Engineer: The target is a MarR family transcriptional regulator from Aminomonas paucivorans.

Target sequence: MSPSKVVAQISRIHEGAHRLILRELEVRGVEGVVPSHGDILHHLFVEDRLPMTELAGRIGRTKATVTTLVDKLESRGFVARERDGGDGRVCRVRLTERGQALRPAFEEVSEALNRRLLDGFREEEVRALEGMLDRLRANLREE

Starting minibinder: GVREKILSEAKKIEEAIKAGDVALASALQFKFFDDFVSTQSEDLKKLIIDFLKSLKKNYPEDQLSYAMDMLKVLEN

The two are predicted to dock like this:
């Protein structure tokens, strides 16, 4: 199997997932949030009050990108910045009440995506696929 | 400078889309987003927005996920 075929398939799956997520957010009336914001919100739903640098690492984006995305989420009232300690060098991002209120919609969107994507798969097949995808990510990690 | 880098990277994105190289086009859009979404200059921001709008006009949106995310972020 050609390596370029695997990467192209991953890219096309990502484009399809992105389109589905955007449509599902629109149907649920969630405006002003694009899938790139959803990556930030997802991680905050799992663990709130994350440092900006930690968010960047988790979603694989630069700190400058994450800062810009957080600026937009903050301007819409979904997140707020908190500064640690006296010098203010560590900036944490927390969900506001408006941001927390998005959780059910994002959970529904995630469920809709997984249902569509994994239709017909058994649980052991999903676990095997996730393991193989983890190996691909590990092969690409810079040390 | 920065203007020339934006134009050079923009050209690479369009060439990858025209060539049908989906993986390269996606990767270049992702990098473009990371490199330039934080741009503060209003002149450079307008240049970027105009480019992203031209992509939206000229190519199917199902190839443009990162570019369209970036456009929405910059316009709002």
């Amino acid at each position: 199997m050609s390596p370029s075929k695997v990467v192209a398939q991953i890219s096309r799956i990502h484009e399809g997932a992105h389109r589905l997520i955007l449509r599902e957010l629109e149907v649920r009336g969630v405006e002003g949030v694009v899938p790139s914001h959803g990556d930030i919100l997802h991680h905050l739903f799992v663990e709130d009050r994350l440092p900006m640098t930690e968010l960047a690492g988790r979603i694989g984006r630069t700190k400058a990108t994450v800062t810009t995305l957080v600026d937009k989420l903050e301007s819409r009232g979904f997140v707020a910045r908190e500064r640690d300690g006296g010098d203010g060098r560590v900036c944490r991002v927390r969900l506001t009440e408006r941001g927390q209120a998005l959780r059910p919609a994002f959970e529904e969107v995630s469920e809709a995506l997984n249902r569509r994507l994994l239709d017909g798969f058994r649980e052991e097949e999903v676990r095997a696929l996730e393991g193989m995808l983890d190996r691909l990510r590990a092969n690409l990690r810079e040390e | 400078g920065v203007r020339e880098k934006i134009l050079s990277e923009a050209k690479k994105i369009e060439e990858a889309i025209k060539a049908g190289d989906v993986a390269l086009a996606s990767a270049l859009q992702f990098k473009f987003f990371d490199d330039f979404v934080s741009t503060q200059s209003e002149d450079l921001k307008k240049l970027i927005i105009d480019f992203l709008k031209s992509l939206k006009k000229n190519y199917p949106e199902d190839q443009l996920s990162y570019a369209m995310d970036m456009l929405k972020v910059l316009e709002n």

Analyst: The structures and binding effects discussed here are all computed, not measured.

Engineer: How would you describe the impact of the binder mutations D34N and Y66M on binding?

Analyst: Strongly negative, most likely. Asp34, in binder helix 2, forms a salt bridge with target Arg61 and a hydrogen bond with target Thr65. Tyr66, in helix 4, hydrogen-bonds to target His14. The mutations remove a charge and an aromatic ring, and no reliable complex emerges. Either could be responsible, and the starting design stays.

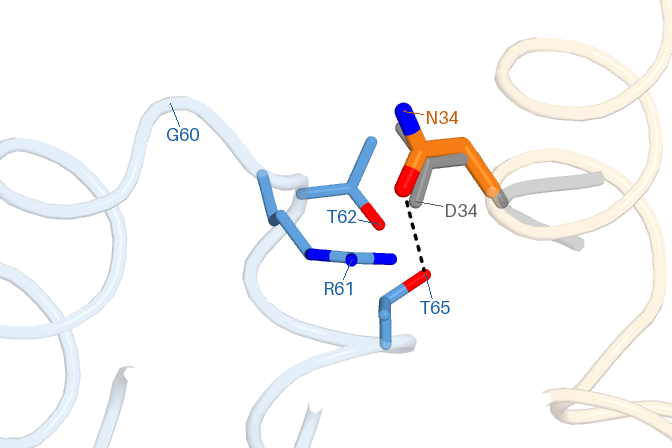
D34N beside target Arg61, Thr62 and Thr65, with the old side chain gray, the new one orange and target residues blue. Here and below, any dashes link polar atoms that lie close in one sampled model; the description keeps to bonds found in a majority of the models.

Engineer: What is the expected effect of V37A with K72M?

Analyst: Little predicted change, so neither is kept. In the binder's loop, alanine retains valine's contact with target Thr68 but no longer reaches Thr65. In helix 4, methionine rests against target Val34 as lysine does, which suggests that contact needs no charge.

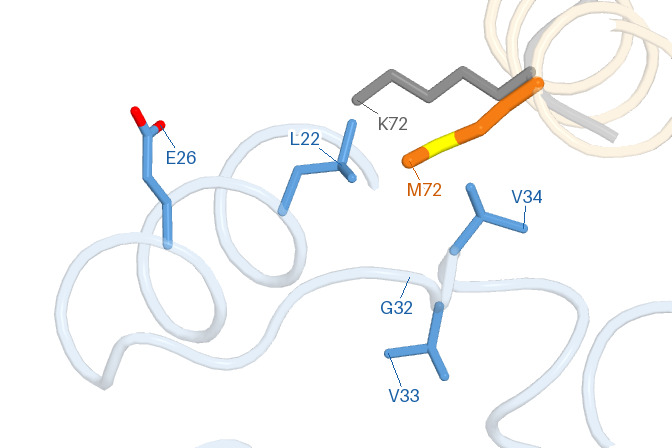
K72M near target Gly32, Val33 and Val34.

Engineer: Good or bad for binding: S65K with K72H?

Analyst: Bad, by prediction. Binder Ser65, in helix 4, hydrogen-bonds to target Glu15, whereas lysine bonds to His14 instead. The new histidine touches target Gly32 as well as Val34, but binder Asp69 loses its packing on target His18 and its bond to the Ser36 backbone. The new contacts apparently don't make up for the losses.

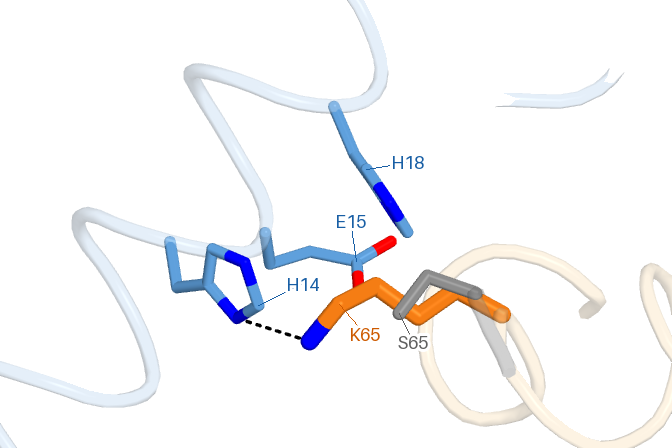
S65K with target His14, Glu15 and His18.

Engineer: What impact do L64H and S65Y have?

Analyst: Negative, most likely. Binder Leu64 only grazes target Glu15, and histidine finds no lasting contact. Tyrosine lies against target Glu15 and His18 without serine's hydrogen bonds, while binder Asp69 lets go of His18. A bulky residue at position 65 may disturb that neighbor.

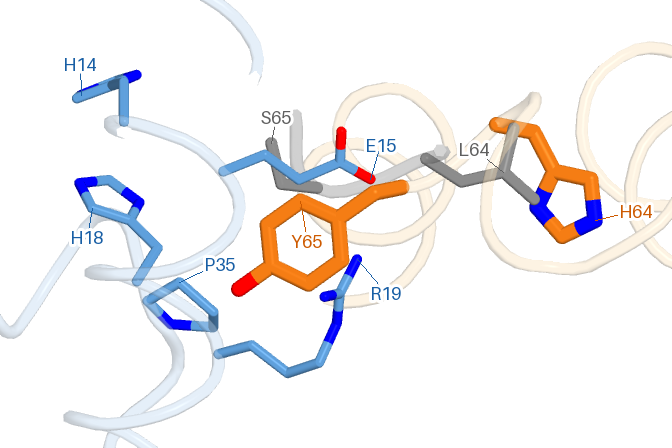
S65Y and L64H near target Glu15, His18 and Arg19.

Engineer: Briefly, what should I expect from F30L with Y66R?

Analyst: They are expected to diminish binding. Leucine in helix 2 still packs against target Arg61, as phenylalanine does. Arginine keeps tyrosine's hydrogen bond to target His14 but loses the packing and brings positive charge close to Arg61, where repulsion is plausible. Binder Phe33 also slips off target Arg61 and Leu69.

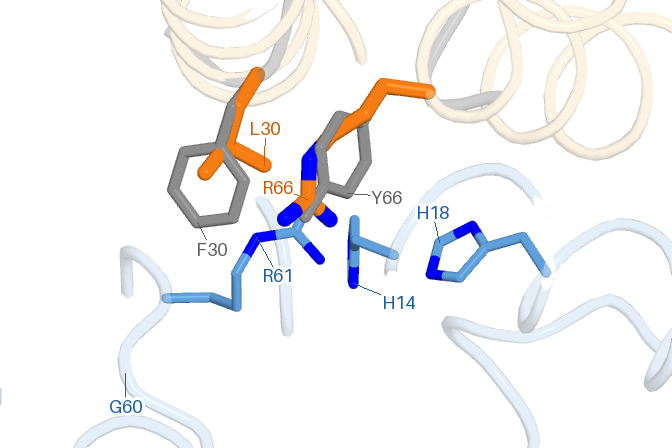
Y66R and F30L with target His14 and Arg61.

Engineer: Are V37T and V73T good or bad for binding?

Analyst: Good, in the prediction, and this design becomes the running best. Binder Thr37 keeps valine's packing on target Thr65 and Thr68, reaches Ala64 and hydrogen-bonds to Thr68. Binder Thr73, in helix 4, trades valine's contacts with target Lys72 for packing on Thr68 and Leu69 and a hydrogen bond to His37. Threonine is about valine's size but carries a hydroxyl, which seems to suit this partly polar surface. The credit can't be divided between them.

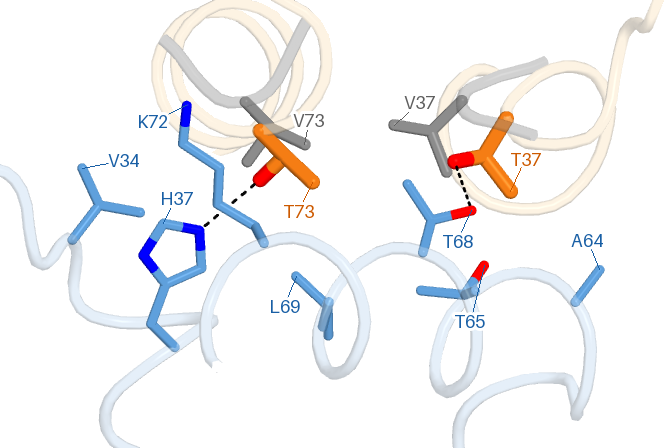
V73T and V37T among target His37, Ala64, Thr65, Thr68 and Leu69.

Engineer: On that running best, how would you describe the impact of D62F and S65T?

Analyst: Strongly negative, most likely. Binder Asp62, in a loop, brushes target Glu15, and phenylalanine has no steady partner. Threonine keeps one kind of bond to Glu15 but loses serine's backbone hydrogen bond, and binder Asp69 again leaves target His18. Even a little extra bulk at position 65 may be unwelcome, though D62F could share the blame.

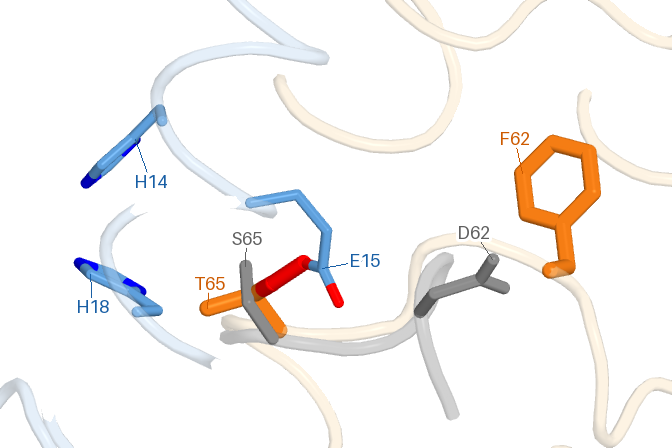
S65T and D62F near target His14, Glu15 and His18.

Engineer: What is the expected effect of S26K with D69N?

Analyst: Much weaker predicted binding, with no dependable placement on the target. Ser26, in binder helix 2, only skims target His14 and Glu15. Binder Asp69 hydrogen-bonds to target His18 and to Ser36, including its backbone. Asparagine has a similar shape but no charge, and swaps an accepting oxygen for a donor group. That could disrupt the network, although the long lysine may also interfere.

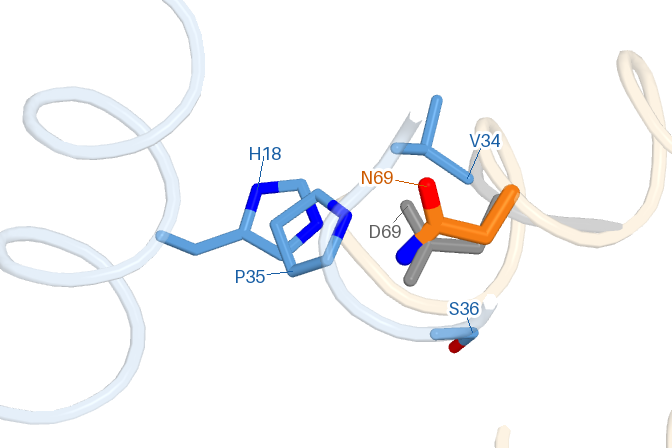
D69N laid onto the earlier design's pose, beside target His18, Val34 and Ser36.

Engineer: Good or bad: S65H with Y66H?

Analyst: Very bad, as modelled. Binder His65 hydrogen-bonds to target His18 and touches Pro35, but gives up serine's bonds to Glu15. Binder His66 hardly reaches target His14, which tyrosine packs against. Farther away, binder Thr37 loses its bond to target Thr68, so the fit seems to shift more widely.

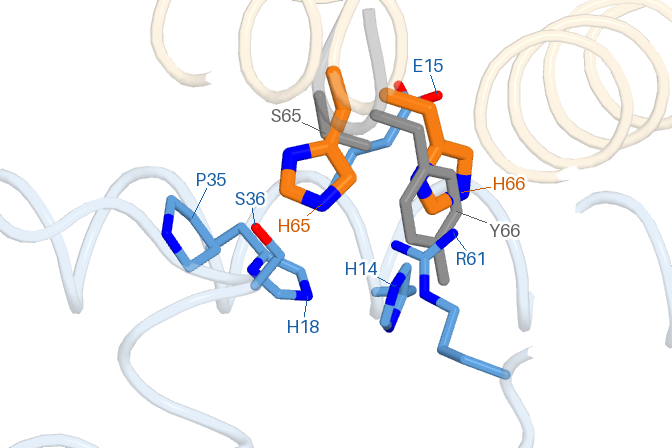
S65H and Y66H with target His14, Glu15, His18 and Pro35.

Engineer: What impact do Y66Q and D69Y have?

Analyst: Heavily negative, most likely, and the binder can't be placed with confidence. Glutamine removes the ring lying against target His14, while tyrosine puts a large ring where aspartate bonds to target His18 and Ser36. Either could undermine helix 4's hold.

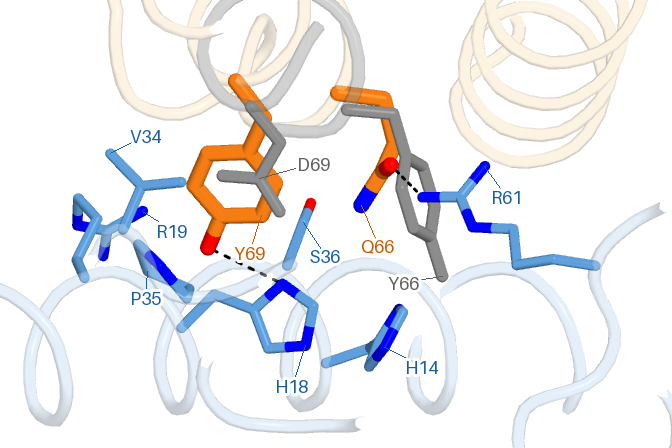
D69Y and Y66Q near target His14, His18 and Ser36.

Engineer: In short, what do you expect from V22K with F30E?

Analyst: A large predicted loss of binding. In binder helix 2, Val22 sits against target Ser11 and Arg12, and Phe30 against Arg61. With both charged, no credible complex appears. Lysine may repel Arg12, and glutamate, though opposite in charge to Arg61, lacks the broad face that phenylalanine offers it.

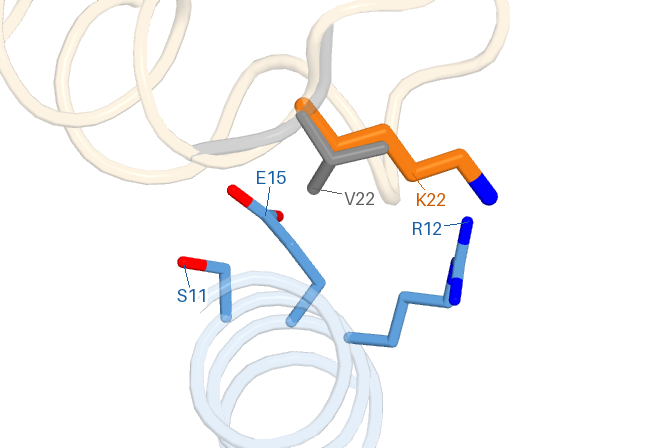
V22K laid onto the earlier design's pose, near target Ser11, Arg12 and Glu15.

Engineer: Is L64I with K72M good or bad for binding?

Analyst: Good, by prediction, and both join the running best. Isoleucine grazes target Glu15 as leucine does, and methionine takes over lysine's contact with target Val34. Binder Tyr66 even loses its hydrogen bond to target His14, so the contacts don't explain the gain. Methionine may suit the nonpolar valine, but K72M brings no clear benefit alongside V37A, so it can't be credited alone.

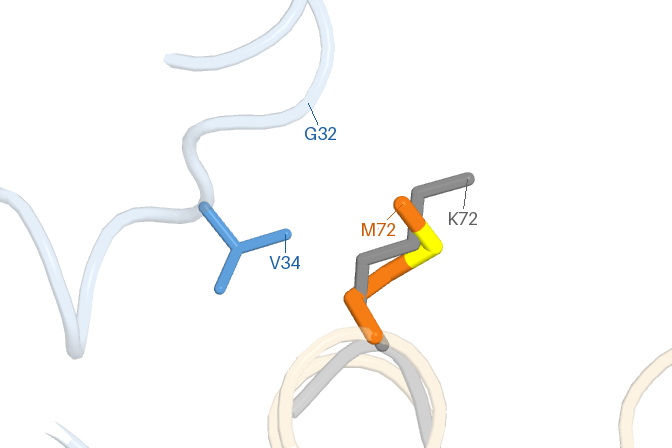
K72M beside target Gly32 and Val34.

Engineer: From there, how would you describe the impact of D34W and E75Q?

Analyst: Severely negative, most likely, with no trustworthy binding arrangement. Tryptophan can't reproduce aspartate's salt bridge to target Arg61 and may crowd Thr62 and Thr65. Binder Glu75, near the chain's end, makes a backbone hydrogen bond with target Lys72, which glutamine could in principle keep. That makes D34W the likelier cause, though it isn't isolated.

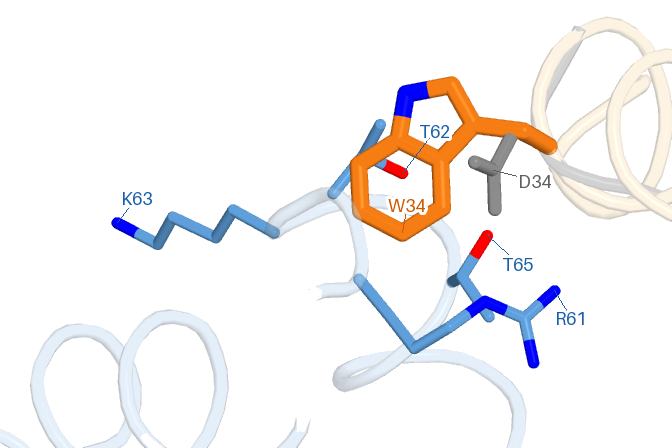
D34W laid onto the earlier design's pose, among target Arg61, Thr62 and Thr65.

Engineer: What is the expected effect of Q63N with D69Y?

Analyst: They are expected to diminish binding greatly, and the binder's position becomes uncertain. Gln63, in a binder loop, has only a glancing contact with target Glu15. D69Y again removes the carboxylate bonded to target His18 and Ser36. Every design replacing Asp69 fares far worse, which points to that residue, although each carries another mutation.

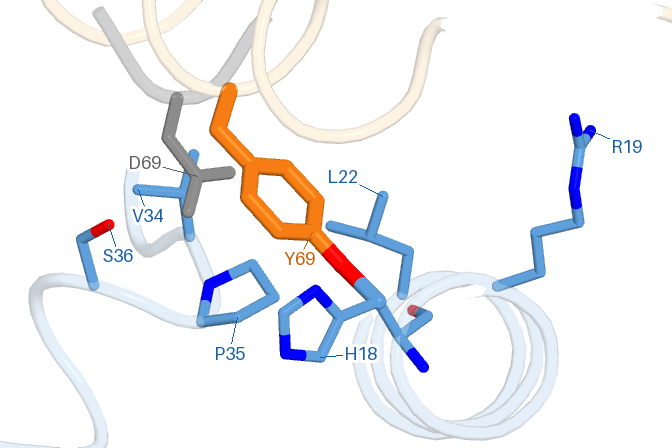
D69Y near target His18, Val34, Pro35 and Ser36.

Engineer: Good or bad: F33D with M72Q?

Analyst: Very bad, in the model, which yields no convincing complex. Phe33, in binder helix 2, covers target Thr65 and Leu69, and a short, charged aspartate probably suits that patch poorly. Glutamine also puts a more polar group where methionine meets target Val34.

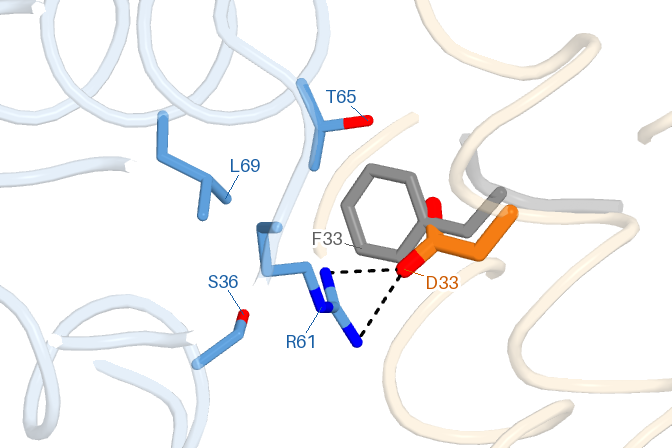
F33D beside target Thr65 and Leu69.

Engineer: And the impact of F30W with D62N?

Analyst: Strongly negative, most likely, again without a reliable placement. Tryptophan may be too large for phenylalanine's spot against target Arg61. Binder Asp62 only lightly touches target Glu15 and Arg19, but its charge or its role in shaping the loop could matter. The cause is unresolved, and the running best stands.

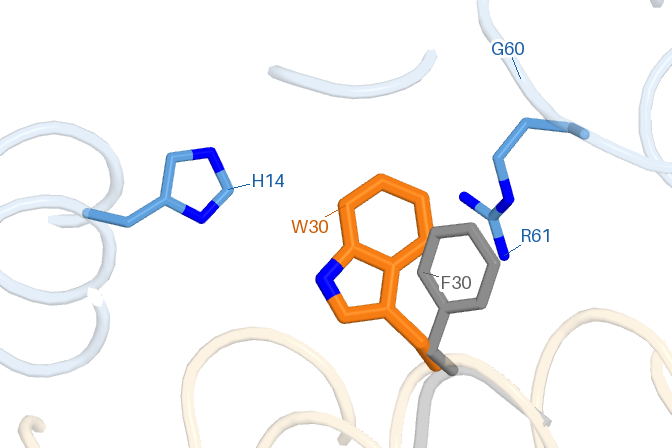
F30W near target His14, Gly60 and Arg61.

Engineer: Which design is best overall?

Analyst: The one carrying V37T, V73T, L64I and K72M. It is predicted to bind far better than the starting design, with a confidently modelled interface.

Final sequence: GVREKILSEAKKIEEAIKAGDVALASALQFKFFDDFTSTQSEDLKKLIIDFLKSLKKNYPEDQISYAMDMLMTLEN

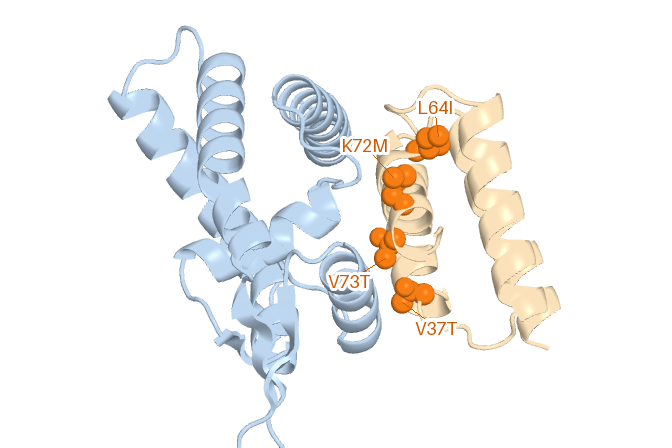
The final complex, with the target pale blue, the binder pale orange and side chains that differ from the start as orange spheres.

Engineer: So what does this target want from a binder?

Analyst: The predictions favor two aspartate anchors, binder Asp34 against target Arg61 and Thr65, and binder Asp69 against target His18 and Ser36. Helix 2 adds nonpolar packing, with Val22 on target Ser11 and Arg12, Phe30 on Arg61, and Phe33 on Thr65 and Leu69. In helix 4, they favor a small serine at position 65 bonding to target Glu15, tyrosine at 66 against His14, and methionine at 72 against Val34, accompanied by Ile64. Threonines at binder positions 37 and 73 combine packing with hydrogen bonds to target Thr68 and His37.

Since the mutations come in pairs, individual roles remain inferences. Still, the predictions argue against neutralizing or enlarging the anchoring aspartates, adding bulk at binder position 65, putting charges into helix 2's nonpolar contacts, or bringing positive charge near target Arg61.